The target is a plectin-like protein from Rhincodon typus, and the sequence shown may be a single domain of it.

Target sequence: MEPENSSKRLYKDTAREAQQLEVFERWINYHLEKRQLSRRSVNVLQDLQDGEFFIIFLEALTGDLLPRITGLWFLLTFFTYWRRKWNLEIAFTYLEQQQINLGNISINEILSGNPDVILQLMGNLVAHYEVIIPEQGYSLKQQTVFI

Starting minibinder sequence: RRRRRRRRRRELLDEINEVFDDAEERFGEVDEKQREIIQEAREGADLDEEEKKKKRPYTKARLDALRDEFEDVGETADAKLLALVDKLEEVDDD

Predicted starting complex, target first:
Amino acid sequence: MEPENSSKRLYKDTAREAQQLEVFERWINYHLEKRQLSRRSVNVLQDLQDGEFFIIFLEALTGDLLPRITGLWFLLTFFTYWRRKWNLEIAFTYLEQQQINLGNISINEILSGNPDVILQLMGNLVAHYEVIIPEQGYSLKQQTVFI
Amino acid sequence: RRRRRRRRRRELLDEINEVFDDAEERFGEVDEKQREIIQEAREGADLDEEEKKKKRPYTKARLDALRDEFEDVGETADAKLLALVDKLEEVDDD
């Protein structure tokens, strides 16, 4: 008897994660486009750990302005850690003020690129700010729903 | 003359290292101030919602001012570094 059950579980979990990432990417890019920003997410996991991109996205999502570090200076490329840490601290503080449950997610877990933590964070953001349309071939016809 | 050039070159390289060390220290100080501002905001979590709304613009203004300090640290360090690199190139061209 082949271990098909284990292979099916792994494949199904990977496919669902890829589908989630695609939905999150489309959601992010919809809000950026709506604000007429040229910035786009191409790798959600990396883009959220950047900090600056995360704040740009939160600004697009909410219309609020957050005090991010833009990181344009030569020396700041050597101090990427401080820039990313500043921006992630601002993002997390903002989300706490919006009463989003961040649980025990730490800035260090985001900085290290932990995919489970980043996906959990994205799910909490979507639940708070928008409704995701199920992939059952439906889209809501219009209005306040992203899809 | 050669001895004087080598000594000046070494002094400039030491100054460049000091720019990096000072910038690292200053960024750490800004990070500490950021955490203090955030901690103060968190300690106000028991306030009613009306008081929290009043405090949010104040906390944001403090973070905006501190962000300006962060960027000033970077701008100042960049200016010092570029000036030192220019001086180092002048020494090497002699």
């Amino acid at each position: 008897m082949e271990p098909e059950n284990s292979s099916k579980r792994l494949y199904k979990d990977t496919a669902r994660e890829a589908q989630q990432l695609e939905v999150f990417e489309r959601w992010i890019n919809y809000h950026l486009e709506k604000r007429q920003l040229s910035r786009r997410s191409v790798n959600v996991l990396q883009d959220l750990q950047d900090g600056e991109f995360f704040i740009i996205f939160l600004e697009a999502l909410t219309g609020d302005l957050l005090p991010r570090i833009t990181g344009l200076w030569f020396l700041l490329t050597f101090f990427t850690y401080w820039r990313r840490k500043w921006n992630l601290e601002i993002a997390f503080t903002y989300l706490e003020q919006q009463q989003i449950n961040l649980g025990n997610i730490s800035i260090n877990e985001i900085l290290s690129g932990n995919p489970d933590v980043i996906l959990q964070l994205m799910g909490n953001l979507v639940a708070h700010y928008e409704v995701i349309i199920p992939e059952q071939g439906y889209s809501l016809k219009q209005q306040t729903v992203f899809i | 003359r050669r001895r004087r050039r080598r000594r000046r070159r070494r002094e400039l390289l030491d100054e460049i290292n000091e720019v990096f060390d000072d910038a690292e220290e200053r960024f750490g100080e800004v990070d500490e101030k950021q955490r203090e501002i955030i901690q103060e905001a968190r300690e106000g979590a028991d306030l009613d919602e009306e008081e929290k709304k009043k405090k949010r613009p104040y906390t944001k203004a403090r973070l905006d001012a501190l962000r300006d300090e962060f960027e000033d640290v970077g701008e100042t360090a960049d200016a010092k570094l570029l000036a030192l690199v220019d001086k180092l190139e002048e020494v090497d061209d002699d």

All structures and effects on binding described here are computed, not measured, and may be mistaken.

The first round makes the replacement L66F in the binder's second helix, giving a far poorer predicted binder. The original leucine rests against the target's W86, whereas with phenylalanine no reliable bound arrangement emerges. The ring may be too bulky for this spot, though there are no dependable contacts to show it. The starting design remains the incumbent.

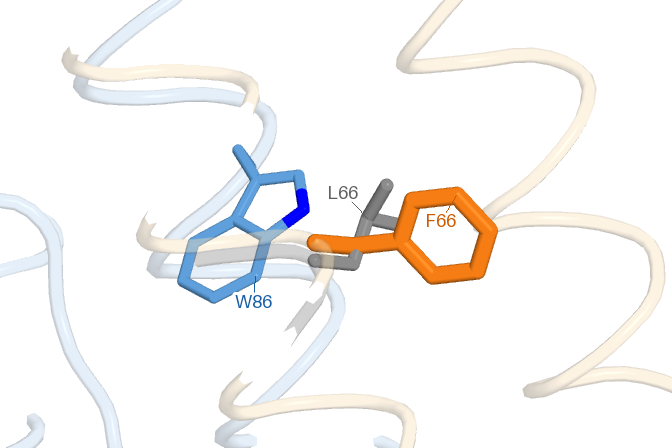
Binder replacement L66F beside target W86, with the old side chain in gray, the new one in orange and the target in blue. Here and below, any dashes link polar atoms that lie close in one sampled model; the text follows the consensus of the predictions, so the two can differ.

Round two tries L66Y, which is expected to hurt greatly. Leucine's contact with target W86 again gives way to a complex that cannot be modelled with confidence. Since the ring fares badly with or without a hydroxyl, its size or rigid shape is the likely difficulty, and leucine stays.

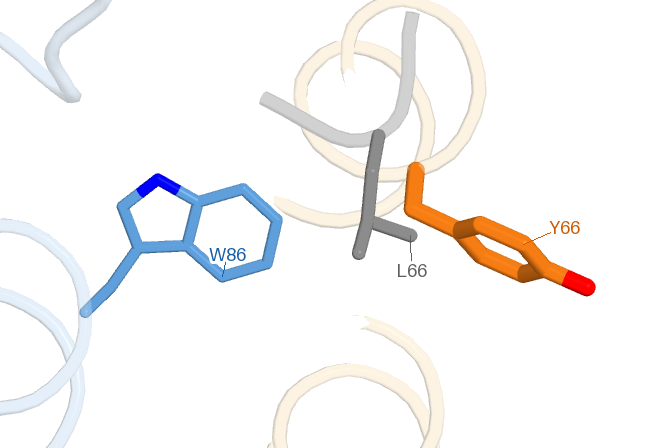
Binder replacement L66Y beside target W86.

With L63V, in round three, predicted binding is essentially unchanged. The binder's leucine only grazes target W86, while the shorter valine lies against target P67. One modest nonpolar contact appears to be worth about as much as the other, and the incumbent stands.

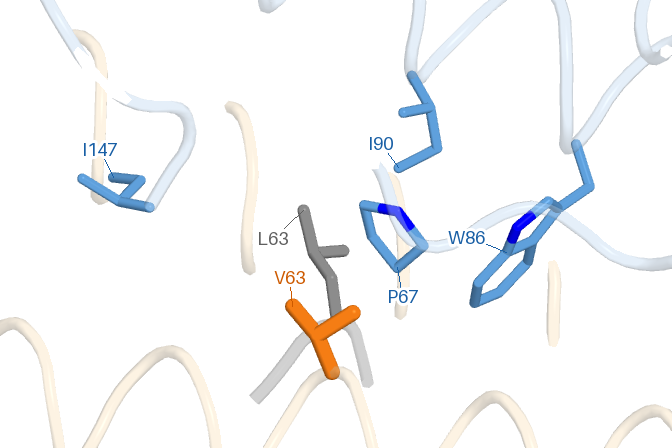
Binder replacement L63V with target P67, W86, I90 and I147.

Round four introduces D64F, and the result is a better predicted binder. Aspartate hardly reaches the target's P67, but phenylalanine settles against L65, L66 and P67 of that target loop. These nonpolar residues offer little to a carboxylate, so covering them with a hydrophobic ring plausibly explains the gain. Elsewhere, binder E49 gains a hydrogen bond to target Q99, and binder R56 one to the backbone of target Q97. The F64 design becomes the incumbent.

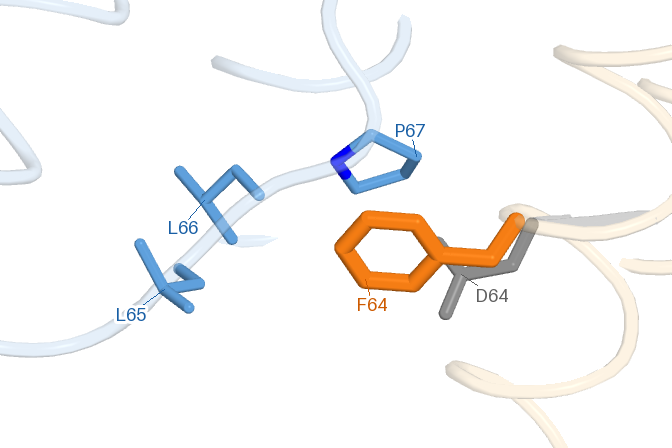
Binder replacement D64F with target L65, L66 and P67.

In round five, F20Q in the first helix is expected to help. Phenylalanine lies against the target's F78 and F79. Glutamine instead hydrogen-bonds to the backbone of target L75 and T77 and to the T77 side chain, and it touches L76. Binder F27 and A77 also gain contact with target L76, while other contacts lapse, including the hydrogen bond from binder E24 to target W82.

A loop leaves backbone groups free for pairing, and a glutamine amide can both donate and accept hydrogen bonds. This probably lets it hold even a hydrophobic loop more precisely than an aromatic ring does. Q20 is carried forward.

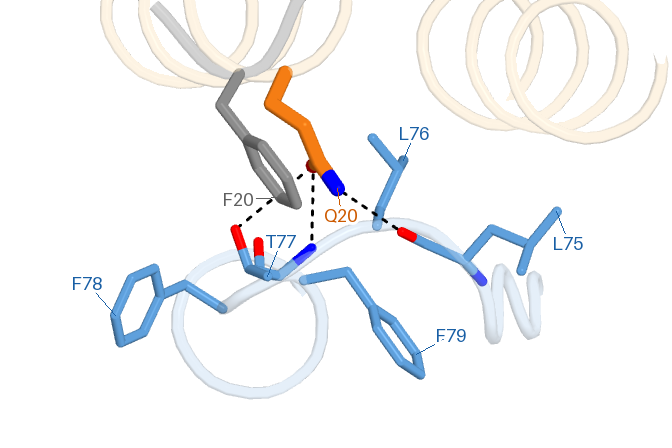
Binder replacement F20Q with target L75, L76, T77, F78 and F79.

Round six, F64R, yields a much poorer predicted binder. Arginine keeps no lasting contact with the target, leaving L65, L66 and P67 without the ring that covered them. Farther away, binder Q20 loses its backbone hydrogen bonds to target L75 and T77 and lies against target F78 instead. Both charged residues tried at position 64 fare worse than phenylalanine, which suggests that the site wants a nonpolar partner. F64 is retained.

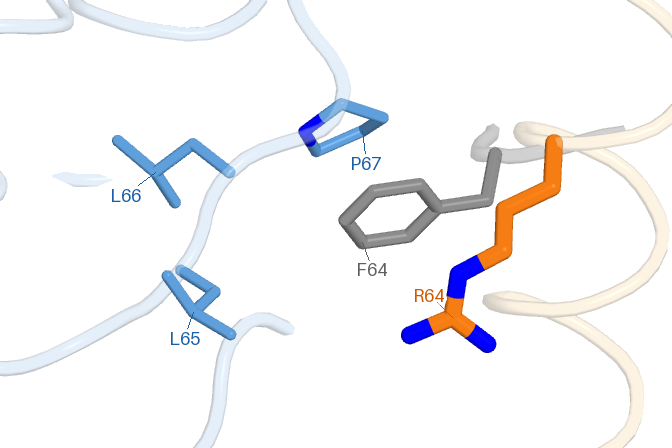
Binder replacement F64R with target L65, L66 and P67.

The replacement in round seven is R42P, and it is expected to hurt. The binder's arginine forms a salt bridge with target E96, whereas proline makes no persistent contact, and a new one between binder E43 and target Q97 evidently does not compensate. Proline also lacks the backbone NH that a helix uses for its own hydrogen bonds, so the cost could come from the lost charge pair, a disturbed helix or both. Arginine stays.

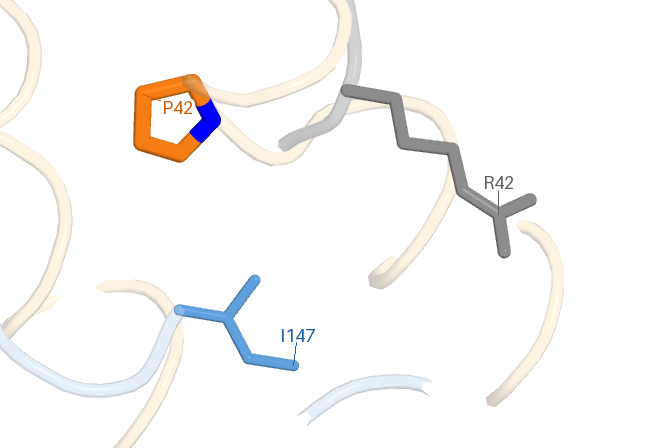
Binder replacement R42P with target I147, showing the old binder laid onto the new pose.

D78L, in round eight, makes a poorer predicted binder. The binder's aspartate touches target W73 and hydrogen-bonds to the backbone of target L75. Leucine keeps the W73 contact and adds L76, but its side chain cannot form the hydrogen bond. Binder Q20 also loses its bonds to the loop's backbone. Polar anchoring seems to matter more here than added hydrophobic surface, and the replacement is dropped.

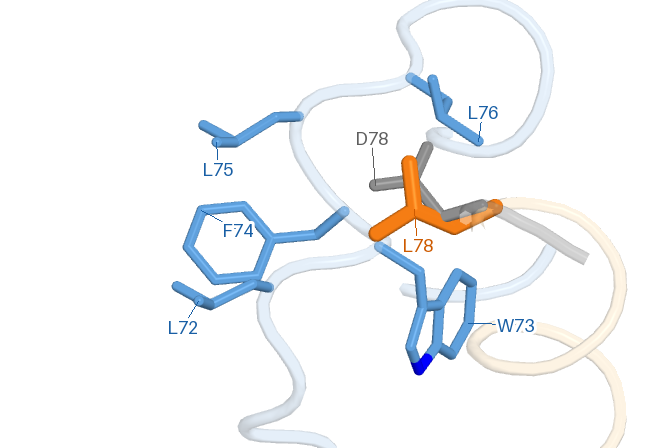
Binder replacement D78L with target L72, W73, F74, L75 and L76.

Round nine tests F70Y, which is expected to hurt. The binder's phenylalanine sits among target I69, W73, W82 and W86, and tyrosine keeps these neighbours while adding a hydrogen bond to the W82 backbone. The contacts alone do not explain the decline. One possibility is that burying a hydroxyl in this nonpolar cluster costs more than the bond returns. The incumbent keeps F70.

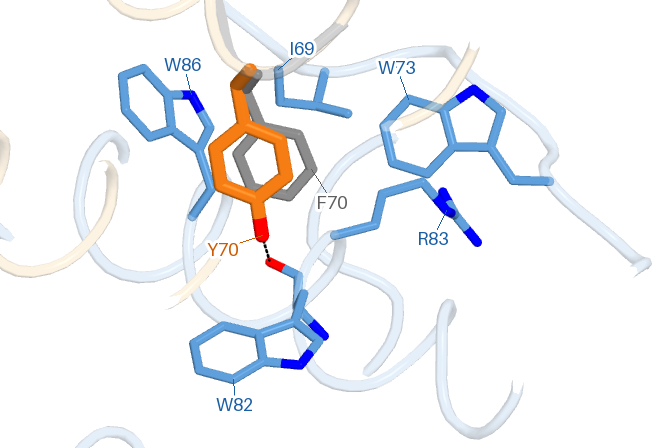
Binder replacement F70Y with target I69, W73, W82, R83 and W86.

Round ten combines V30I with D78E and produces a better predicted binder. At binder position 30, isoleucine meets target W86 as valine does, with a little more nonpolar bulk. At position 78, glutamate preserves aspartate's contact with target W73 and its hydrogen bond to the L75 backbone, and it adds a bond to the F74 backbone and closer contact with L75. The longer side chain may present its carboxylate to the loop more favorably, but neither replacement is tested alone, so the credit cannot be assigned. Both enter the incumbent.

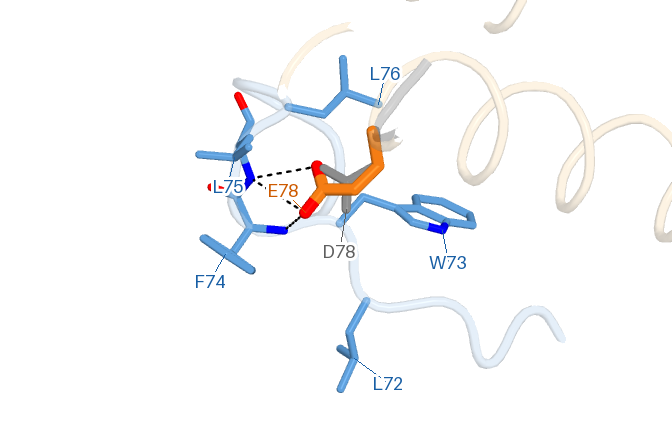
Binder replacement D78E with target L72, W73, F74, L75 and L76.

In round eleven, G74Q gives a poorer predicted binder. The binder's glycine only brushes target W73 and L76, while glutamine rests against target L75. Binder Q20 meanwhile loses its backbone hydrogen bonds and its contact with target L76, and binder A23 and F27 come to touch target F79. A side chain at position 74 may take up room that the loop needs in order to pair with Q20. Glycine is kept.

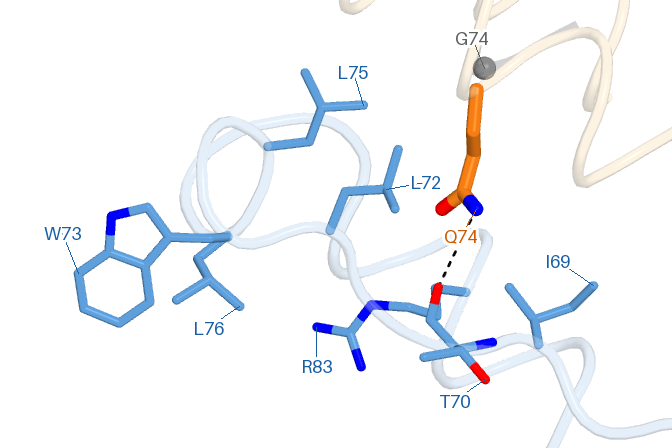
Binder replacement G74Q with target I69, T70, L72, W73, L75, L76 and R83.

L66E, the replacement in round twelve, is expected neither to help nor to hurt. Glutamate lies against target W86 much as leucine does, presumably through the nonpolar stem of its side chain. Its tolerance suggests that binder position 66 need not be hydrophobic, and that the aromatic rings suffer from their bulk or shape. The incumbent is unchanged.

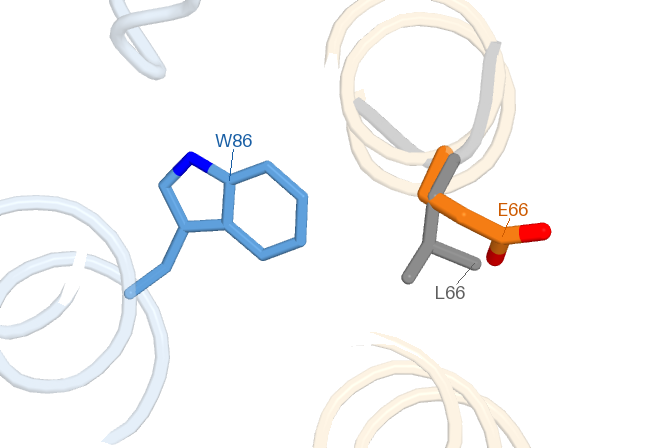
Binder replacement L66E beside target W86.

Round thirteen makes Q34K, with no appreciable change in predicted binding. The binder's glutamine touches target W86 and E89 and hydrogen-bonds to the W86 backbone. Lysine keeps the touches and exchanges the hydrogen bond for a salt bridge with E89, but it also sits near the like charge of target K85. Binder D31 ends up near the similarly negative E89, and binder I38 loses contact with that residue. Gains and losses seem to cancel on this surface of mixed charge, so Q34 remains.

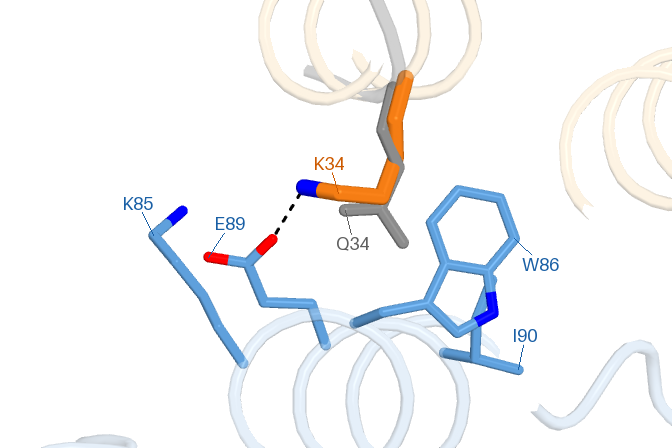
Binder replacement Q34K with target K85, W86, E89 and I90.

After E24N, in round fourteen, the design is about as good a predicted binder as the incumbent. The binder's glutamate leans on target W82, whereas asparagine hydrogen-bonds to it. The two interactions appear to be of similar value, and the replacement is not adopted.

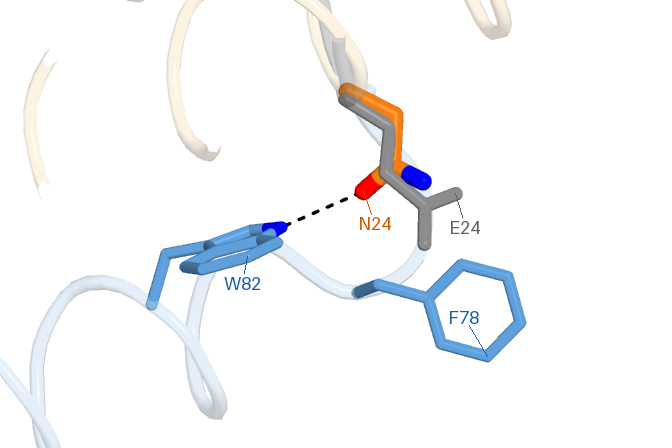
Binder replacement E24N with target F78 and W82.

Round fifteen tries A41I, which leaves predicted binding about level. The binder's alanine has no consistent contact with the target, while isoleucine reaches target T93 and Q97. These polar residues may offer a hydrophobic side chain little reward, and the incumbent keeps alanine.

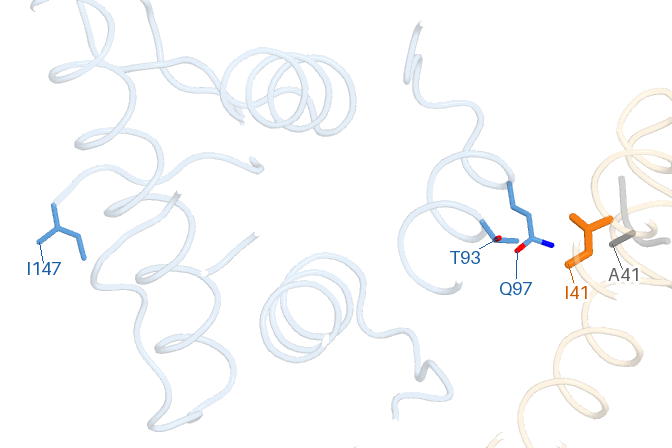
Binder replacement A41I with target T93, Q97 and I147.

In round sixteen, E24N and G74Q together are expected to hurt. In place of glutamate's contact with target W82, N24 hydrogen-bonds to that residue and touches target F79. Q74, like the glycine it replaces, makes only glancing contacts, here with target I69, T70, L72, L75 and R83. Binder Q20 again loses its hold on the loop's backbone. Because E24N alone is neutral and G74Q alone is unfavorable, the glutamine is the likely cause. Neither is carried forward.

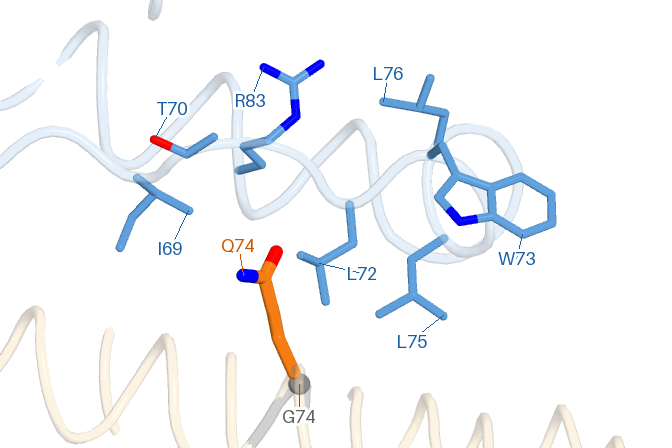
Binder replacement G74Q, made together with E24N, shown with target I69, T70, L72, W73, L75, L76 and R83.

Round seventeen, E78V, gives a far poorer predicted binder. The binder's glutamate touches target W73 and L75 and hydrogen-bonds to the backbone of F74 and L75. Valine touches target W73 and F79 but supplies no such bonds, and the backbone bonds of binder Q20 disappear as well. As with leucine, a nonpolar side chain seems unable to secure the loop in the way either acidic residue does. E78 stays.

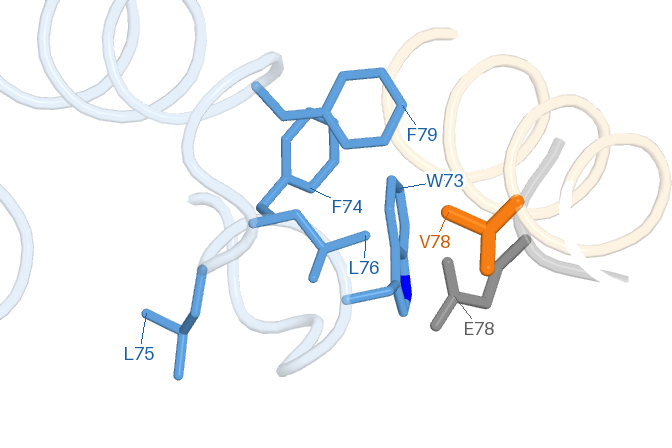
Binder replacement E78V with target W73, F74, L75, L76 and F79.

The best design overall is the incumbent established in round ten, carrying F20Q, V30I, D64F and D78E. It is a far better predicted binder than the starting design, and its interface is modelled with confidence.

Final minibinder sequence: RRRRRRRRRRELLDEINEVQDDAEERFGEIDEKQREIIQEAREGADLDEEEKKKKRPYTKARLFALRDEFEDVGETAEAKLLALVDKLEEVDDD

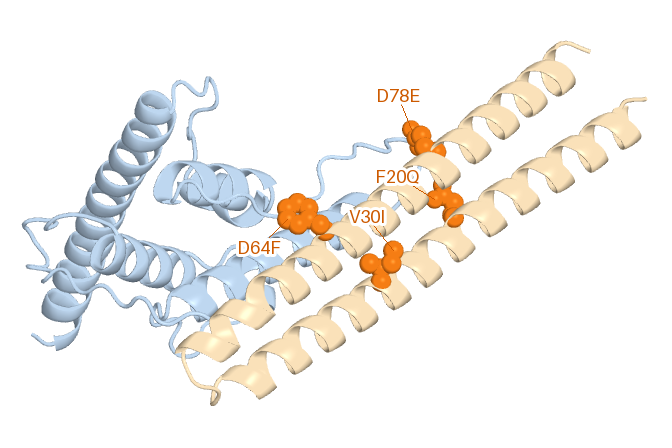
The whole final complex, with the target in pale blue, the binder in pale orange and the side chains that differ from the start as orange spheres.

The predictions favor a binder that covers this target's nonpolar patches while pairing with the exposed backbone of its loop from W73 to T77. The pairing comes from glutamine at binder position 20 and an acidic residue at 78, glutamate in the best design, with glycine at 74 apparently leaving the loop room. The nonpolar cover comes from F64 against target L65, L66 and P67, and from F70 among target I69, W73, W82 and W86, accompanied in the model by binder F27 and I30. Arginine at 42 supplies a favorable charge opposite target E96.

The same predictions argue against charge at binder position 64, aromatic rings at 66, tyrosine at 70, glutamine at 74, nonpolar residues at 78 and proline at 42. Positions 24, 34, 41 and 63 tolerate the replacements tried, as 66 tolerates glutamate, but without gain. An added contact is therefore not enough in itself, and every replacement that costs Q20 its hydrogen bonds to the loop's backbone, even from a distance, gives a poorer predicted binder.